# Shaping a Nanobody Against a HicB Family Protein

The target is a HicB family protein, from a family known as bacterial antitoxins. The site considered here spans a helix, the strands beside it and the adjoining loops.

Target sequence: MTVDGYHAKIEYDEELDLFRGEILGLNGGADFYGKNPQELRIEFQKSLQVFLEVCKEKGIEPRRHFSGQFNVRIPPALHEQLAISAQAEGKSINMLTQEALRIRVTQ

Starting nanobody: EVQLVESGGGLVQPGGSLTLSCAASGFTISLFHTAWYRQAPGKKRELVAFISLAGISTYMDSVKGRFTISRDNAKNSVYLQMNSLRAEDTAVYYCAAQDIFNSPLSWGQGTLVTVSS

A model of the two together, with the target as the first chain:
């Protein structure tokens, strides 16, 4: 679910018998609850509005910063396959990794 | 300092009514998800009622139709109206609030409700 460029994941909360939304990519956390998609969207907008207002008052950047750099550990055999494939295609390991990651996160 | 203070507990006969109040200080209650929990002796604390930021309320099955959660932003307070009380409603009732930043729940000290059978 998306509002104003923010994404939320939606999960069923058995205790409340409601759907719980969690707004992603924030510098902090914000959640909301609703019985159906229409209520969830209203609650999402309200929770986001409150979060952004608090961030503005406190001088806090609302979005979590991502440098684009991180470390991963993979099996040595997969690492070798990645390195060989990159060389065969005339690409860097970074380029192949970005292509694979784009496919995974856009599905 | 964030504080929640419950009041309105007491001894009541079966079929009677009580109104619990939860006064918030050190924060604005309208910026929080709020709920009532209860704990009977020897039992786990259980969710009784919840109210969202936009005012959507939900209740545990055994209290639906008997209990009503409400919020008064001007008084910075949350209420639990309890009607048609039963012996099994006897417990310590706690007000709880969670800010939008997903901090740990803030709890009150609790108020005892005793329904004499």
């Amino acid at each position: 679910m998306t509002v104003d460029g923010y994404h939320a994941k939606i999960e069923y909360d058995e205790e409340l018998d409601l759907f719980r939304g969690e707004i992603l990519g924030l510098n902090g956390g914000a959640d909301f609850y609703g019985k159906n998609p229409q209520e969830l969207r209203i609650e999402f907008q309200k929770s986001l509005q409150v979060f952004l207002e608090v961030c503005k008052e406190k001088g806090i950047e609302p979005r979590r910063h991502f440098s684009g750099q991180f470390n991963v550990r993979i099996p040595p055999a997969l690492h070798e396959q990645l390195a060989i494939s990159a060389q065969a295609e005339g690409k860097s390991i970074n380029m192949l990794t970005q292509e694979a990651l784009r496919i995974r996160v856009t599905q | 300092e964030v504080q929640l203070v419950e009041s309105g507990g007491g001894l009541v006969q079966p079929g009677g009514s009580l109104t619990l109040s939860c006064a918030a200080s050190g924060f604005t209650i309208s910026l929080f998800h709020t709920a009532w929990y209860r704990q009977a002796p020897g039992k786990k604390r259980e969710l009784v009622a919840f109210i969202s930021l936009a005012g959507i309320s939900t209740y545990m099955d055994s209290v639906k139709g008997r209990f009503t959660i409400s919020r008064d932003n001007a008084k910075n307070s949350v209420y639990l109206q309890m009607n048609s009380l039963r012996a099994e409603d006897t417990a310590v009732y706690y007000c709880a609030a969670q800010d939008i930043f997903n901090s740990p729940l803030s709890w009150g000290q609790g108020t005892l409700v005793t329904v004499s059978s």

Numbering runs sequentially along each chain and follows no antibody scheme. Every structure and outcome described here comes from computation, not measurement. Each round edits the best design so far in its binding loops, CDR1, CDR2 or CDR3, and is judged against that design.

## The CDR2 and CDR3 loops

Round 1 makes the edit F50→W in CDR2, and the binder's predicted hold on the target loosens. Tryptophan offers a larger aromatic surface than phenylalanine, but neither design can be placed reliably on the target, so no contact explains the difference. F50 stays.

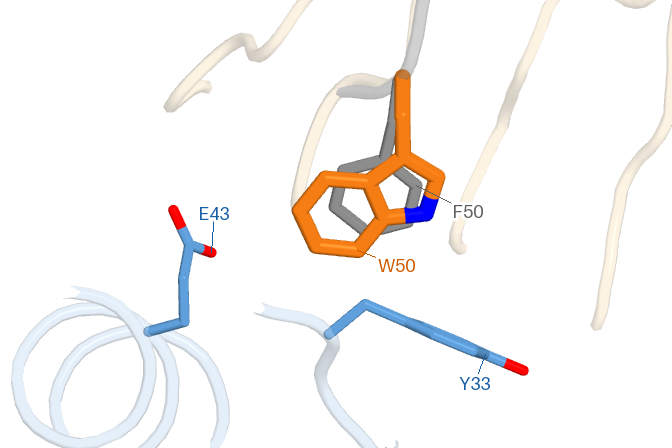
F50→W near target Y33 and E43, with the old binder laid onto the new pose; close-ups show the old side chain in gray, the new one in orange and target residues in blue. The close-ups each come from a single predicted structure, whose polar contacts are dashed; the text follows the consensus of the predictions, so the two can differ.

In round 2, under S52→K in CDR2 and I100→M in CDR3, predicted binding is impaired. One edit adds a long, positive side chain, and the other trades a branched hydrophobic one for a more flexible one. The pose remains uncertain, the two effects cannot be separated, and both edits are dropped.

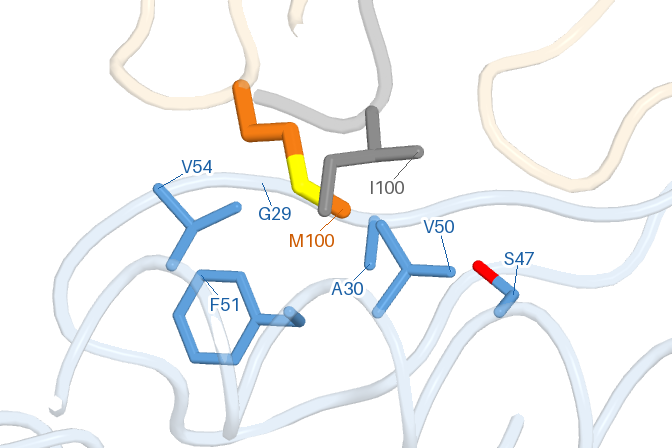
I100→M with target G29, A30, S47, V50, F51 and V54.

In round 3, Q98→R in CDR3 is predicted to favor binding. With glutamine the binder has no dependable pose, whereas R98 forms a salt bridge with target D31 and a hydrogen bond to target Y33. Arginine's long side chain ends in a positive group with several hydrogen bond donors, which suits these neighbors on one strand. It also comes near the target's positive R20, a cost that the attraction apparently outweighs. R98 is carried forward.

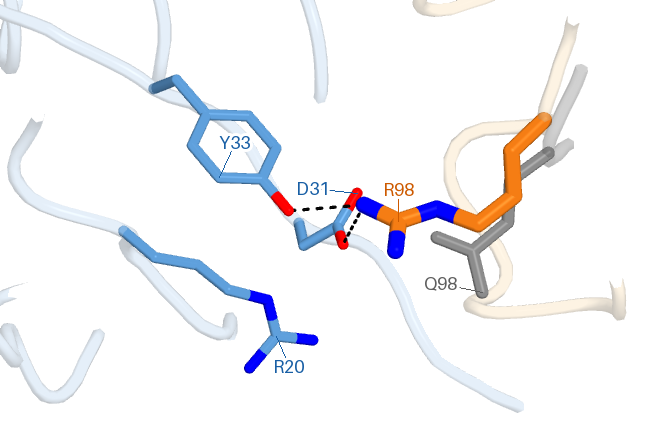
Q98→R with target R20, D31 and Y33.

With R98→Y in round 4, the modelled hold loosens. Arginine's links to target D31 and Y33 give way to an uncertain pose. Tyrosine can donate a hydrogen bond but cannot form a salt bridge, so the missing charge is a likely cause. R98 stays.

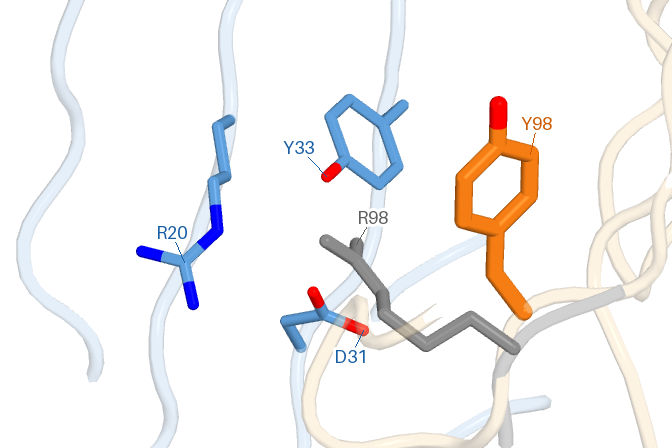
R98→Y with target R20, D31 and Y33.

Round 5 pairs F50→W with R98→G, and predicted binding is greatly impaired. Beforehand, F50 rests against a hydrophobic patch of target L16, L18 and Y33; afterward, the binder cannot be placed with confidence. Tryptophan may fit that patch poorly, and glycine removes the side chain that reaches target D31. Their shares of the loss are unknown, and neither is kept.

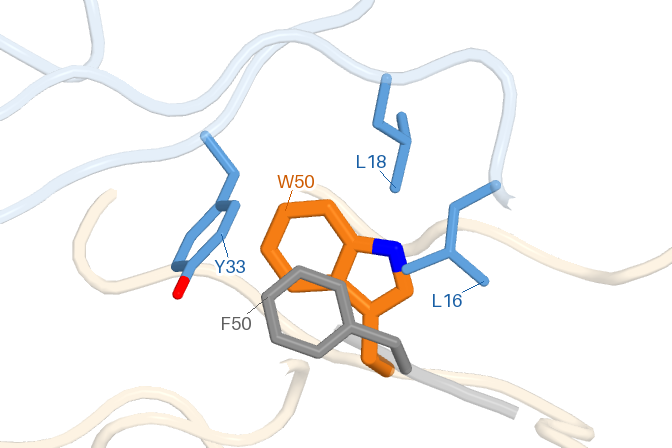
F50→W with target L16, L18 and Y33.

## CDR2, CDR1 and the target helix

In round 6, A54→Y and T58→V in CDR2 are together predicted to disfavor binding. In the best design so far, A54 makes a backbone hydrogen bond to target E43, and T58 lies against target L18. The variant has no reliable pose. A bulky ring may crowd the loop, while valine keeps threonine's shape but lacks its hydroxyl. Both edits are discarded.

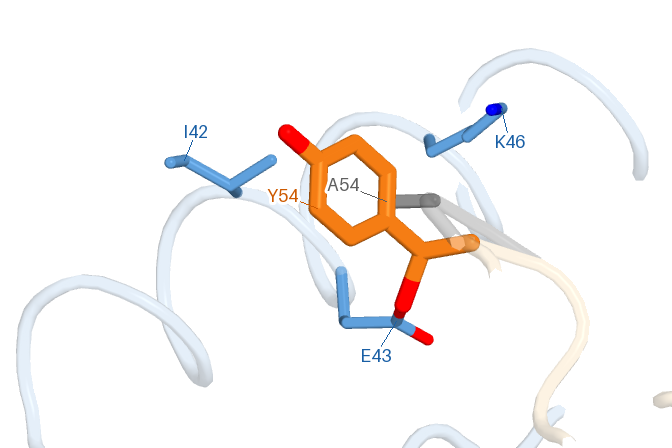
A54→Y with target I42, E43 and K46.

With A54→N and S57→P in round 7, the computed hold loosens sharply. The original residues make backbone hydrogen bonds, A54 to target E43 and S57 to target K35, and the edited binder's placement is uncertain. Proline has no backbone NH and restricts the shape of a loop, making it a plausible culprit, though asparagine may contribute. A54 and S57 stay.

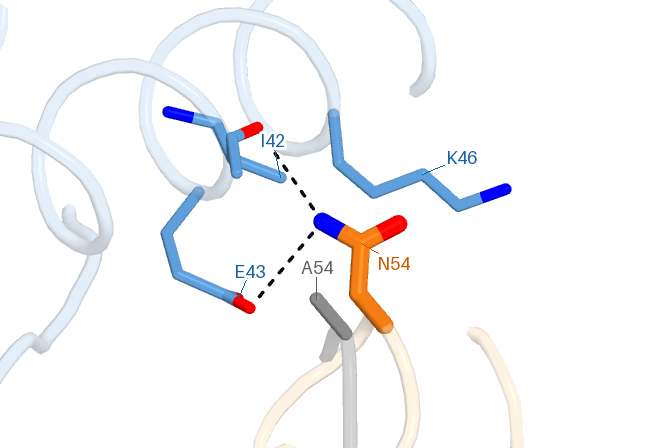
A54→N with target I42, E43 and K46.

In round 8, predicted binding is improved under L31→Y in CDR1. Leucine touches target V50. Tyrosine keeps that contact, extends to V54 and hydrogen bonds to E53, all on the target helix. A ring tipped with a hydroxyl seems well suited to valines bordered by acidic residues. Elsewhere, binder F101 gains contact with target G29, while binder I100 loses target S47. Y31 is carried forward.

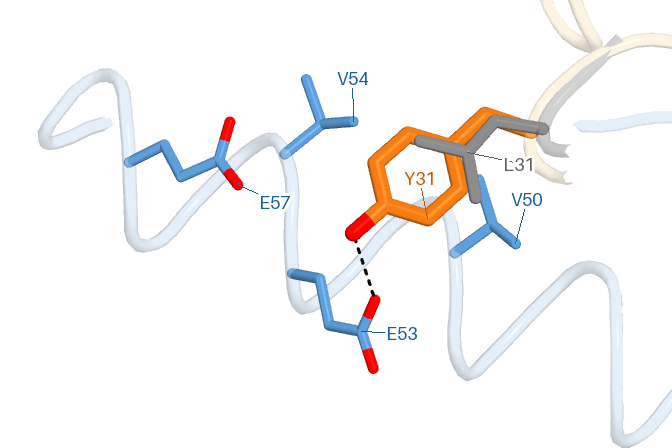
L31→Y with target V50, E53, V54 and E57.

In round 9, L53→I in CDR2 is predicted to disfavor binding. Leucine lies against target K46 and S47 and makes a backbone hydrogen bond to E43; isoleucine retains only the K46 contact. Binder A54 also loses its bond to E43, though it now touches K46, and binder H33 stops packing against target D31. Moving the side chain's branch next to the backbone probably disturbs how the loop sits. L53 stays.

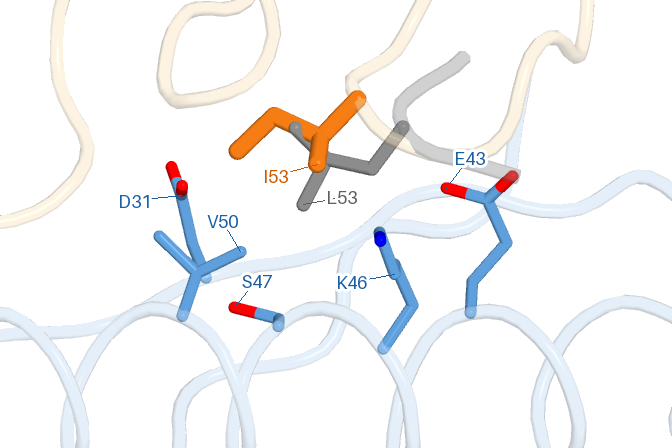
L53→I with target D31, E43, K46, S47 and V50.

With S52→A and I56→A in round 10, the predicted hold tightens. Binder S52 gives up its hydrogen bond to target E43, and the alanine only grazes target Y33 and E43. At binder position 56, contact with target E39 is lost, but alanine still lies against E43 and adds a backbone hydrogen bond to it. Binder G55 adds one too.

Smaller side chains may let the CDR2 backbone close around this glutamate, although neither edit can be credited alone. Binder A54 also gains contact with target K46, binder I100 regains target S47, and binder F101 leaves target G29. Both alanines are carried forward.

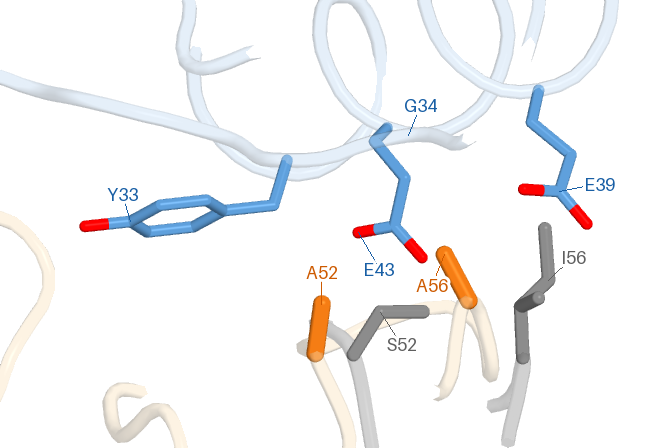
I56→A and S52→A with target Y33, G34, E39 and E43.

In round 11, predicted binding is roughly preserved under S30→G in CDR1. Serine makes no lasting contact, and glycine merely brushes target K46, so the position appears peripheral. With no clear gain, S30 stays.

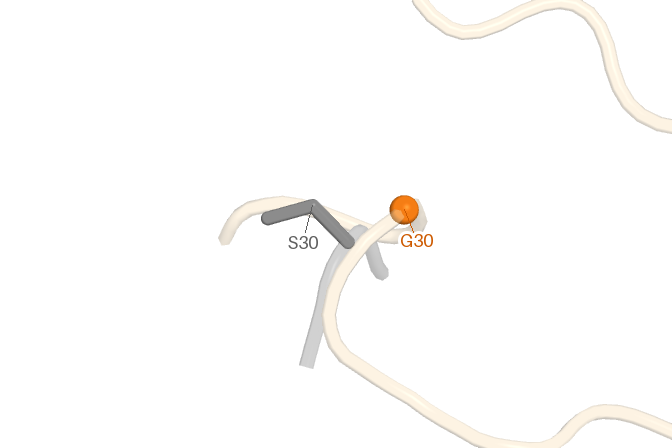
S30→G, with no target residue close enough to be drawn.

In round 12, Y31→R in CDR1 and F101→M in CDR3 are together predicted to favor binding. At this stage binder Y31 lies against target V50 and V54. Arginine keeps the V50 contact and forms salt bridges with target E53 and E57, its hydrocarbon stem suiting the valine and its charged tip the glutamates. Methionine touches target G29 in place of phenylalanine's contacts with target F51 and V54, and binder R98 no longer sits close to target R20. The salt bridges are an appealing explanation, but this round does not separate the edits. Both are carried forward.

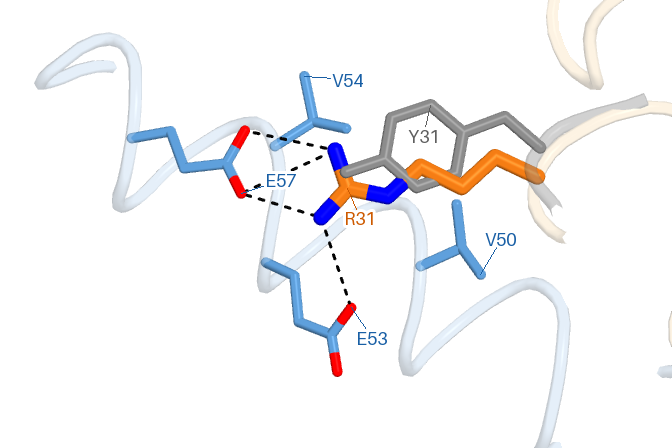
Y31→R with target V50, E53, V54 and E57.

With R31→L in round 13, the modelled hold loosens greatly. Restoring the starting leucine removes the salt bridges to target E53 and E57, and this time it makes no stable contact even with V50. The pose shifts and CDR2 suffers as well: L53 leaves target K46, A54 stops packing against target E43, and G55 loses its bond to E43. This single edit shows that R31 matters to the prediction, perhaps by anchoring the binder along the helix. R31 stays.

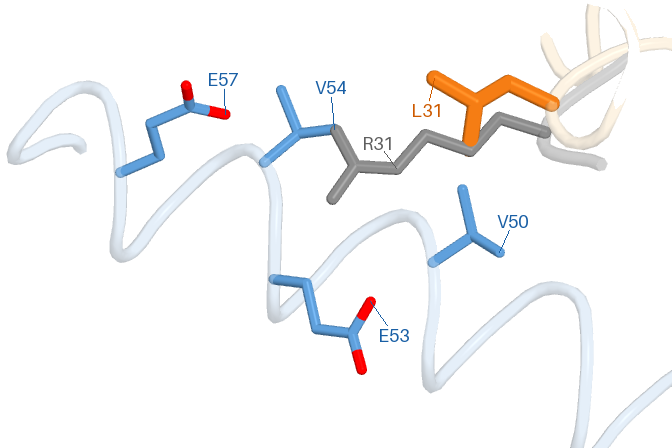
R31→L with target V50, E53, V54 and E57.

## The target strands and the neighboring helix face

In round 14, predicted binding is severely impaired under L53→W and R98→Y. Binder L53 lies against target K46 and V50 while bonding through its backbone to E43, and binder R98 engages target D31 and Y33. The variant cannot be placed reliably. Tyrosine alone is unfavorable in round 4, and tryptophan may add crowding at the helix. Neither edit is kept.

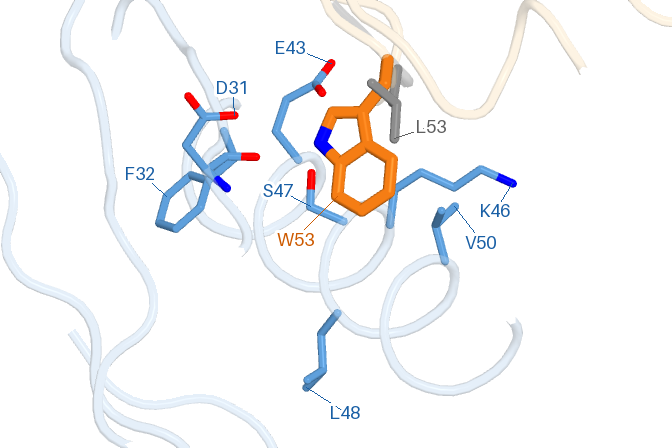
L53→W, with the variant laid onto the earlier design's pose, among target D31, F32, E43, K46, S47, L48 and V50.

In round 15, R98→F is predicted to strongly disfavor binding. Arginine pairs with target D31 and both hydrogen bonds to and leans on target Y33. Phenylalanine keeps no consistent contact, and binder I100 loses target S47. Glutamine, tyrosine, glycine and phenylalanine all lack arginine's charge and reach, which suggests that this position needs those properties. R98 stays.

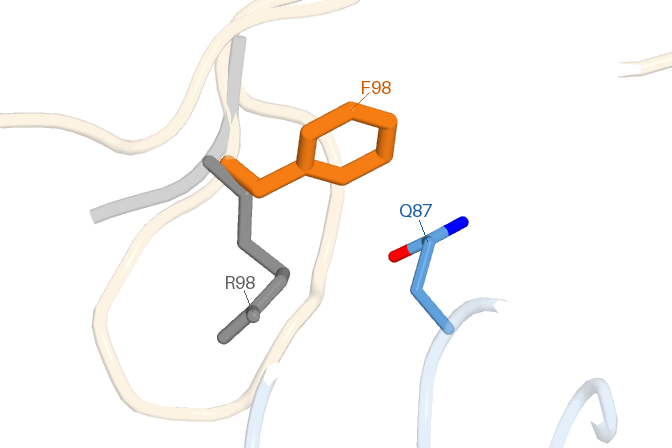
R98→F, with the old binder laid onto the new pose and target Q87 drawn.

With N102→Q in CDR3 in round 16, the predicted hold is essentially unchanged. Asparagine only skims target R20 and D31, while the longer glutamine hydrogen bonds to R20. Such a bond may gain little because it replaces bonds to water and restrains a flexible side chain. N102 stays.

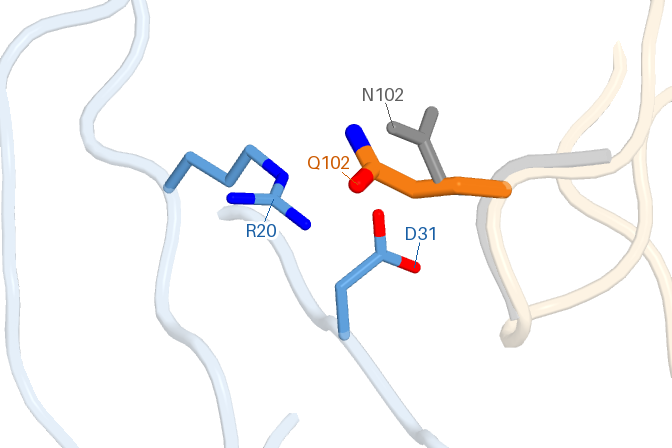
N102→Q with target R20 and D31.

In round 17, under H33→W in CDR1 and A56→V in CDR2, predicted binding is greatly impaired. Tryptophan keeps histidine's hydrogen bond to target D31 and its packing against D31 and Y33, and adds target F32. Valine keeps alanine's interactions with target E43 and adds target E39. Binder L53 gains target S47, and binder M101 gains target F51. These contacts do not explain the loss, and both edits are dropped.

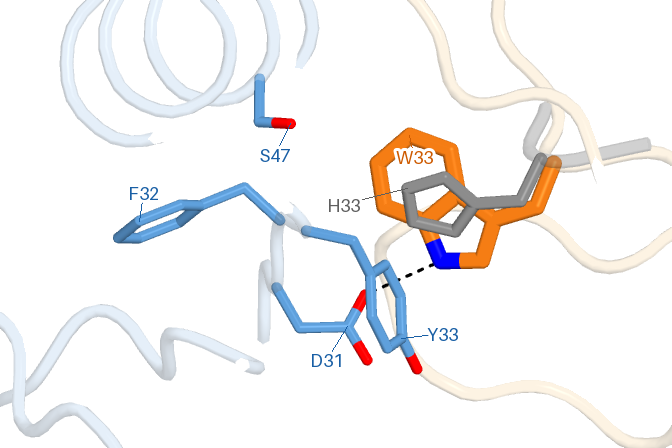
H33→W with target D31, F32, Y33 and S47.

## The whole interface

The best design overall comes from round 12 and differs from the start by L31→R, S52→A, I56→A, Q98→R and F101→M. It is predicted to bind far better than the starting nanobody, and its interface is modelled with confidence.

Final nanobody: EVQLVESGGGLVQPGGSLTLSCAASGFTISRFHTAWYRQAPGKKRELVAFIALAGASTYMDSVKGRFTISRDNAKNSVYLQMNSLRAEDTAVYYCAARDIMNSPLSWGQGTLVTVSS

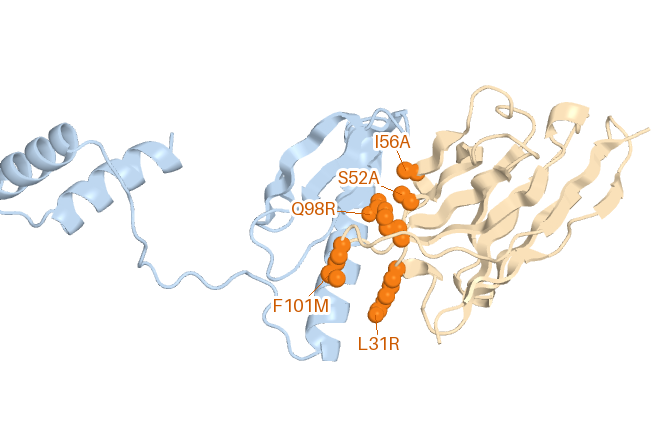
The final complex, with the target pale blue, the binder pale orange and the side chains that differ from the start as orange spheres.

The predictions favor an arginine at each of two acidic spots: binder R98 at target D31 and Y33, and binder R31 at target E53 and E57. They also favor a compact CDR2, with alanines at 52, 54 and 56 and leucine at 53, in which residues 53 to 56 make backbone hydrogen bonds to target E43.

Around these anchors, binder F50 covers target L16, L18 and Y33, and binder H33 hydrogen bonds to target D31. Binder I100 nestles among target A30, S47, V50 and F51 while pairing backbones with D31. Binder S57 and T58 hydrogen bond to target K35 and L16, respectively, and binder M101 touches target G29. The edits tried at binder positions 30 and 102 make little difference.

The predictions disfavor uncharged replacements for either arginine, isoleucine at 53 and tryptophan at 50. With less certainty, because the evidence comes from paired edits, they also disfavor added bulk at 33, 52, 53, 54 or 56 and proline at 57. On this surface, they favor matched charges and a closely fitting backbone over simply adding contacts.